User: The target is a Fido domain-containing protein from Enterobacteriaceae: MNYNFLAPELVIQLHDSILAITKGLPGVKEPELVEAVCSRVLNLAHYEGIDDVYTLAAMYLVAIARGHVFNDANKRTAAAAALFFLADNGIDTPDFMRLSEPTVLAAQGLMTVDDIAAVLRTL

The starting binder is a nanobody: AVQLQASGGGFVQPGGSLRLSCAASGFTFSFFNMGWFRQAPGKEREFVSAIEAIRGKTYYADSVKGRFTISRDNSKNTVYLQMNSLRAEDTATYYCAAGLFVGIIFGDESEYIYWGQGTQVTVSS

Folding the sequences together gives this model.
């Protein structure tokens, strides 16, 4: 199973592009938090044998949304990262706007990785 | 500052060809779907073509299919429109536009957040 995983610098660039559109507060709280998120997804995929593309995308969404990695736009970046991962791995790009409420709920701890994966499958 | 600079327009006879270019700066080009729209005098602006940021899938209005080809070169931050077999009805100002990769309604102007100033294409004998 050879997926294209997200590099930390790509996640930061995606966040910066979203801020340019939405006029949010710039900056990453700590760049090592972005690296930790990306490494966590890679490690869980490898050591727990997770090979479902939607589950992996959901891991990015939940980790970024809950991790408070950026000063602003964490939820939008979380949703965009998940969709970028899916698209870069050959899955049709789903409707970003339909991820808004699920991403808020995930950030609050009210939706799990598996819940988000189920949402991503139905987009 | 974001900039989309369209060029390559001009005067051409029916049946002729032109290649439009749109050079982008001020944003991460590889995250953006790119589109071409056109507006003839007295008409509403209409969709011409689009190319996806990530998968590179292309889309065309029915009126230009088989005659126009959209492409992109991410290393040059540039999108192109090759226009062949041009007709008088292709006369218009052509605008390039950029929308974040998550947009999926490529013919809808609201999916595009950055717009160029346009380049004039005139097809006449």
């Amino acid at each position: 199973m050879n997926y294209n995983f997200l590099a930390p610098e790509l996640v930061i660039q995606l966040h910066d592009s979203i801020l340019a559109i939405t006029k949010g507060l710039p900056g990453v709280k700590e760049p090592e938090l972005v690296e930790a998120v990306c490494s966590r997804v890679l490690n869980l995929a490898h050591y727990e044998g997770i090979d479902d593309v939607y589950t992996l995308a959901a891991m990015y969404l939940v980790a970024i949304a809950r991790g408070h990695v950026f000063n602003d736009a964490n939820k939008r970046t979380a949703a965009a990262a998940a969709l970028f991962f899916l698209a870069d791995n050959g899955i049709d790009t789903p409707d970003f706007m339909r991820l808004s409420e699920p991403t808020v709920l995930a950030a609050q701890g009210l939706m799990t990785v598996d819940d988000i994966a189920a949402v991503l499958r139905t987009l | 500052a974001v900039q989309l600079q369209a060029s390559g327009g001009g005067f051409v006879q029916p049946g002729g060809s032109l290649r439009l270019s749109c050079a982008a700066s001020g944003f991460t080009f590889s995250f953006f779907n790119m589109g071409w729209f056109r507006q003839a005098p007295g008409k509403e602006r209409e969709f011409v073509s689009a190319i996806e940021a990530i998968r590179g899938k292309t889309y065309y209005a029915d009126s230009v299919k088989g005659r126009f080809t959209i492409s992109r070169d991410n290393s040059k931050n540039t999108v192109y429109l090759q226009m062949n077999s041009l007709r008088a009805e292709d006369t218009a100002t052509y605008y390039c536009a950029a929308g974040l990769f998550v947009g999926i309604i490529f013919g809808d102007e609201s999916e595009y957040i950055y717009w160029g100033q346009g380049t004039q294409v005139t097809v006449s004998s």

Where does it sit?

Model: On a largely hydrophobic patch of target helices, including Leu14, Ile21, Leu83 and Phe84, and a neighbouring loop carrying Asp92, Asp95 and Phe96. Numbering runs sequentially along each chain, with no antibody scheme. Every structure and binding outcome here is computed, not measured. Each variant is built on and compared with the reference, the best design so far.

User: True or false: the binder's F101V variant and the reference bind about equally?

Model: False; predicted binding is worse, so the edit is dropped. Phe101 in CDR3 lies against target Leu14, Ala80, Leu83 and Phe84. The variant has no reliable pose, but valine is probably too small to span that patch.

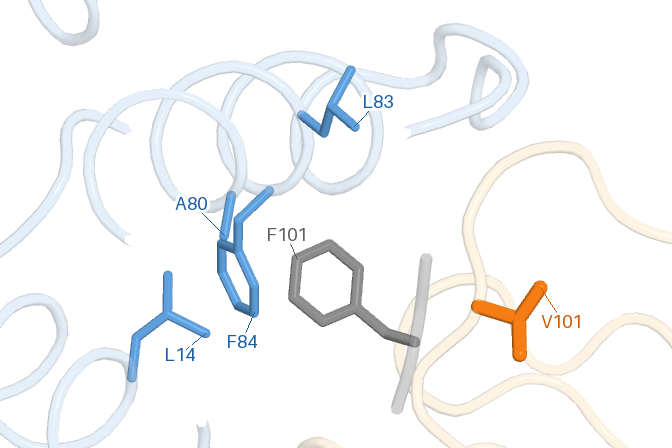
F101V laid onto the reference pose by target Leu14, Ala80, Leu83 and Phe84, with the old side chain gray, the new orange and target residues blue. Only one of the repeated predictions is pictured each time, with dashes for its possible hydrogen bonds; only those that persist from model to model count as bonds in the text.

User: Is binding lower or higher after G103F?

Model: Higher, by prediction, making this the reference. Gly103 in CDR3 has no steady contact; phenylalanine grazes target Phe96, and binder Val102 gains target Ala80. Replacing flexible glycine may also steady the loop.

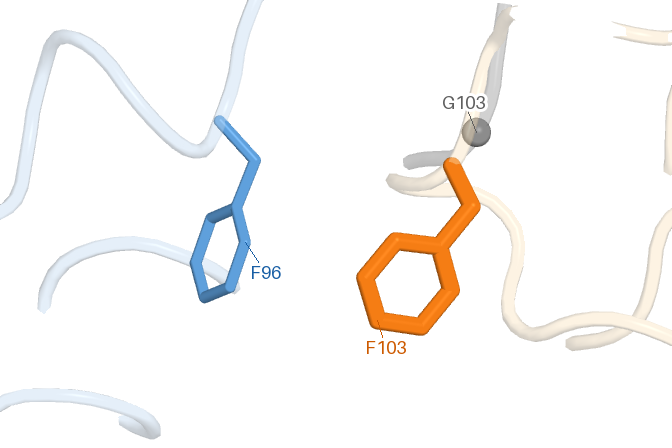
G103F beside target Phe96.

User: Are R55H, L100V and F101I together bad news?

Model: Yes, predicted binding is far worse, and the reference stays. Arg55 in CDR2 forms a salt bridge with target Asp92, which shorter, mostly neutral histidine probably loses. The CDR3 edits shrink side chains resting on target Ile21 and the Leu14 patch. The new contacts are uncertain.

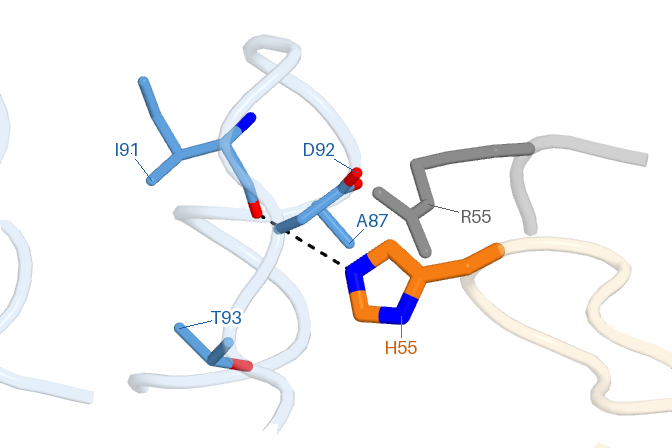
R55H near target Ala87, Ile91, Asp92 and Thr93.

User: Give me a call on F31K, I54Y and I104Y: keep, cut or indifferent?

Model: Cut; modelled binding falls sharply, with no dependable pose. In the reference, CDR1's Phe31 meets target Leu10, Gln13, Leu14 and Phe84; CDR2's Ile54 meets target Phe84, Ala87 and Asp88; and CDR3's Ile104 meets target Pro94 and Asp95. Lysine may put charge among hydrophobic groups, and the tyrosines may crowd, but their effects are inseparable here.

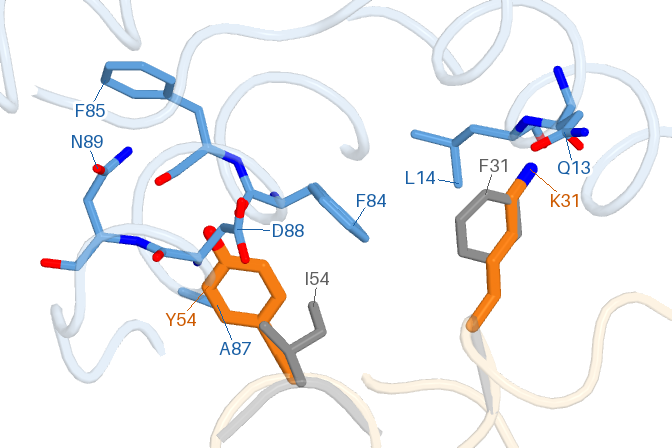
F31K and I54Y laid onto the reference pose near target Gln13, Leu14, Phe84 and Asp88.

User: True or false: T28S leaves binding about equal?

Model: False; it is predicted to bind worse and is dropped. Thr28 in CDR1 only brushes target Ser17, and the variant cannot be placed reliably. The contacts don't explain why losing one methyl group matters.

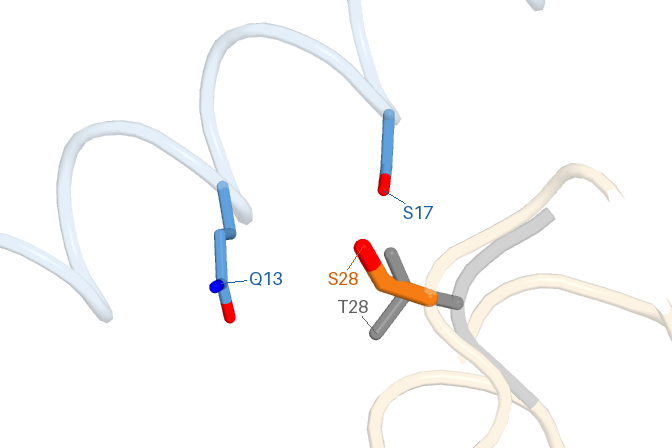
T28S near target Gln13 and Ser17.

User: Lower or higher after L100N, V102M and I113P?

Model: Predicted binding is much lower, so none carries forward. In CDR3, Leu100 and Ile113 rest on target Ile21, and Val102 on target Ala80, Leu83 and Phe96. No trustworthy pose emerges; asparagine's polarity, methionine's length or proline's backbone constraint could each be responsible.

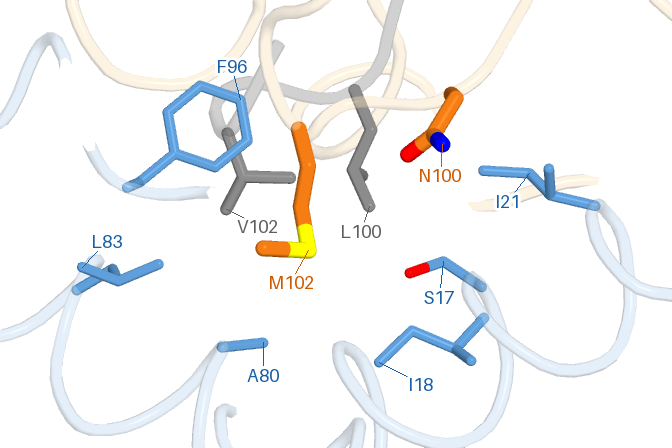
V102M and L100N near target Ile21, Ala80, Leu83 and Phe96.

User: Is I54W bad news?

Model: Yes, computed binding is far worse, so binder Ile54 stays. It sits against target Phe84, Ala87 and Asp88, where tryptophan's double ring may not fit, though the variant's placement is unresolved.

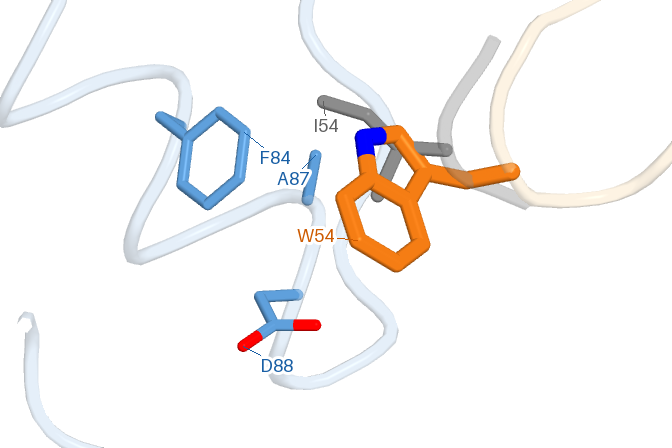
I54W beside target Phe84, Ala87 and Asp88.

User: Keep or cut R55K, F103I and I104G?

Model: Cut; predicted binding drops steeply, leaving no clear pose. Lysine retains the charge but may reach target Asp92 less well, isoleucine removes the ring near target Phe96, and glycine removes the side chain against target Pro94 and Asp95. Any could contribute.

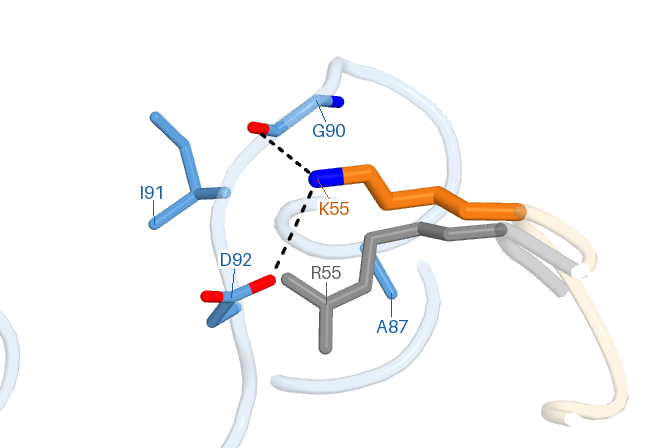
R55K near target Ala87, Gly90, Ile91 and Asp92.

User: True or false: F31Y binds about as well as the reference?

Model: False; it is predicted to bind far worse and is discarded. Its contacts are uncertain, but tyrosine adds only a hydroxyl, which may lack room or a hydrogen-bond partner among target Leu10, Leu14 and Phe84.

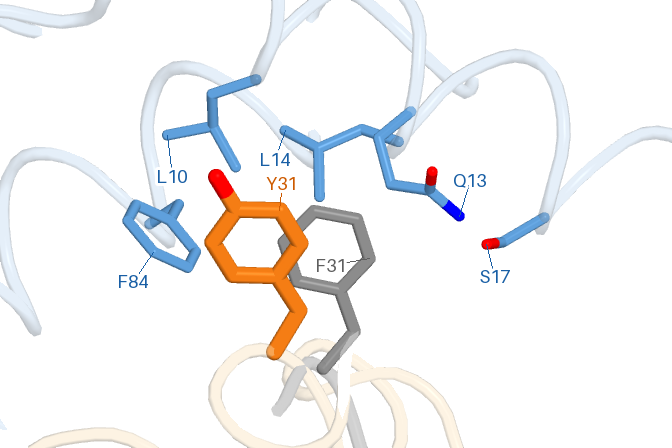
F31Y near target Leu10, Gln13, Leu14 and Phe84.

User: Is binding lower or higher after L100F?

Model: Higher, as modelled, and this becomes the reference. Binder Leu100 touches only target Ile21, whereas phenylalanine also reaches Ser17 and Ile18 on that helix. The broader ring plausibly buries more surface.

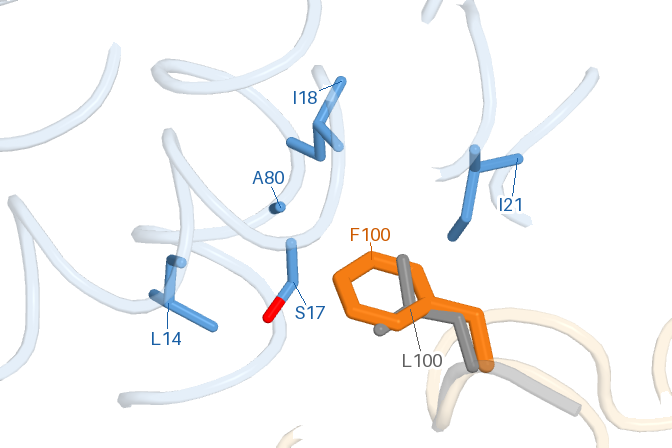
L100F beside target Ser17, Ile18 and Ile21.

User: Are F31L, E52S and I104R bad news?

Model: No, predicted binding improves, and all three carry forward. Binder Leu31 loses target Leu10 but holds its other partners. Binder Arg104 trades light loop contacts for a salt bridge to target Asp92; binder Lys57 gains one too, while binder Arg55 stops resting on target Ala87. Position 52 in CDR2 has no steady contact either way, though removing its negative charge may help near this acidic loop. No edit earns sole credit.

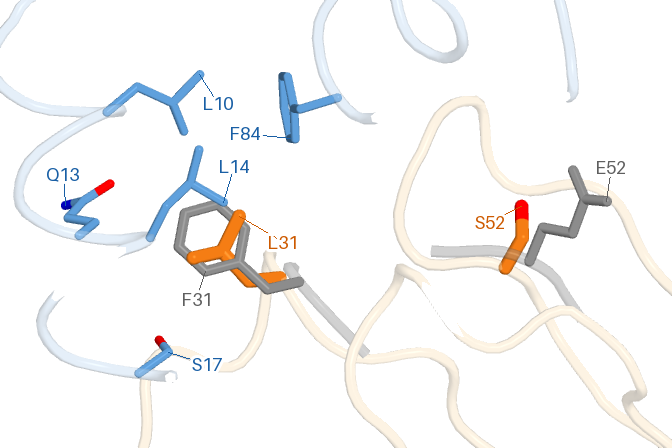
F31L and E52S with target Leu10, Gln13, Leu14 and Phe84.

User: Your call on L31F: keep, cut or indifferent?

Model: Indifferent; predicted binding is about flat, so the reference retains leucine. Phenylalanine regains target Leu10 and binder Arg104 adds target Pro94, but binder Phe100 loses target Ser17. Either hydrophobic side chain seems to serve.

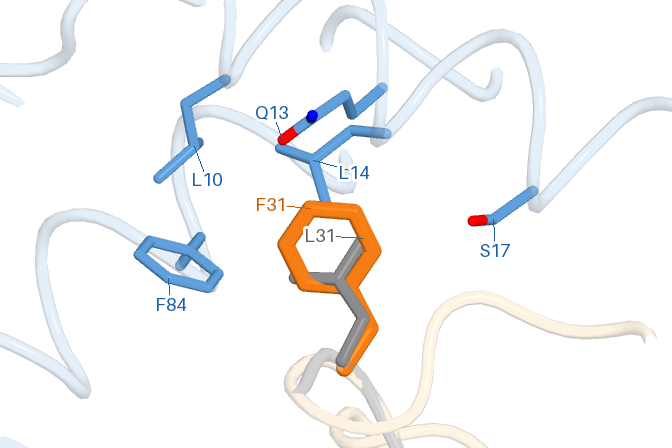
L31F near target Leu10, Gln13, Leu14 and Phe84.

User: True or false: L31F, G99K and R104I together leave binding about equal?

Model: False; predicted binding is better, making this the reference. Binder Ile104 gives up the salt bridge, lies against target Pro94 and Asp95, and makes a backbone hydrogen bond to the latter. Binder Val102 gains a backbone-to-backbone hydrogen bond with target Phe96, and binder Phe103 reaches target Met97. Binder Phe31 keeps leucine's partners, and CDR3's Lys99, like glycine, has no steady contact. Since L31F alone is neutral, the CDR3 edits probably help, perhaps by seating the loop more closely.

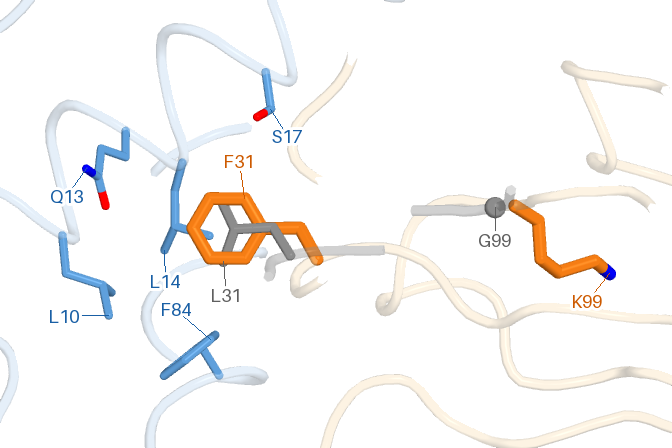
L31F and G99K with target Gln13, Leu14 and Phe84.

User: Lower or higher after F32L, F101S and I104V?

Model: Expected binding is far lower, and the reference stands. Side chains shrink at CDR1's Phe32, against target Ile21, and at binder Ile104, while polar serine replaces binder Phe101's ring. That loss is a likely cause given F101V, but the edits are combined and the pose is uncertain.

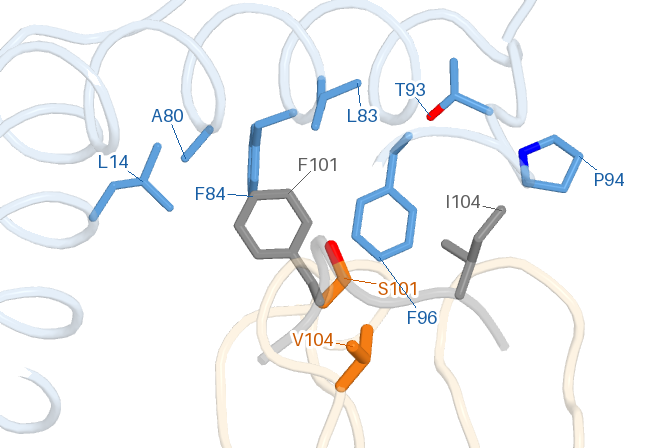
F101S and I104V near target Leu14, Leu83, Phe84 and Pro94.

User: Is F31I bad news?

Model: Yes, predicted binding worsens, so it is dropped. Isoleucine holds target Gln13 and Leu14 but misses target Phe84. Elsewhere, contacts form with target Gln13, Leu14 and Ser17, but binder Phe32 leaves target Ile21, and the target's Phe96 hydrogen bond and Met97 contact disappear. Since leucine is tolerated, branching next to the backbone is a likelier problem than size.

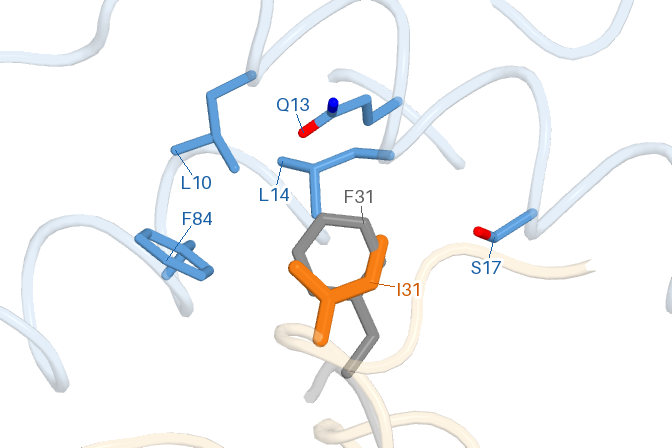
F31I near target Gln13, Leu14 and Phe84.

User: Which design is best overall?

Model: The variant made by L31F, G99K and R104I: AVQLQASGGGFVQPGGSLRLSCAASGFTFSFFNMGWFRQAPGKEREFVSAISAIRGKTYYADSVKGRFTISRDNSKNTVYLQMNSLRAEDTATYYCAAKFFVFIIFGDESEYIYWGQGTQVTVSS

It differs from the start by E52S, G99K, L100F and G103F, and is predicted to bind far better, with a confidently modelled interface.

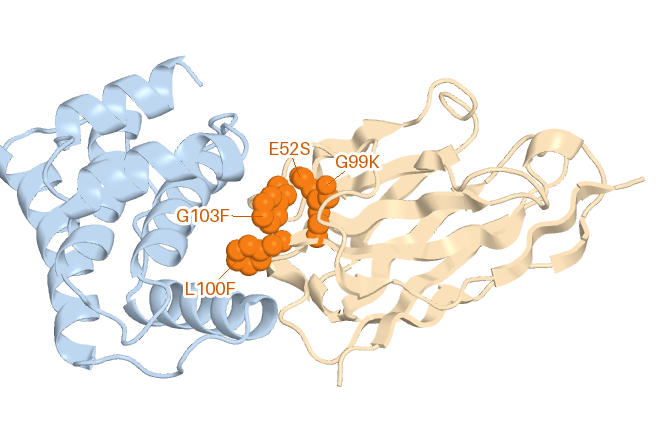
The whole final complex, with the target pale blue, the binder pale orange and side chains that differ from the start as orange spheres.

User: What does this target want from a binder?

Model: The predictions favor hydrophobic cover for its helices: binder Phe101 on target Leu14, Ala80, Leu83 and Phe84; binder Phe100, Phe32 and Ile113 around target Ile21; and binder Ile54 and either Phe31 or Leu31 against target Phe84.

Along the target loop, they favor binder Phe103, flanked by Val102 and Ile104 with their backbone hydrogen bonds, and positive binder Arg55 and Lys57 facing target Asp92. Of these, only Phe103 is tested alone, and arginine at 104 also appears in an improved variant.

They disfavor shrinking binder Phe101, tryptophan at 54, tyrosine or isoleucine at 31, and serine at 28. Polar replacements at the helical contacts also look unfavorable, though that evidence comes mostly from combined edits.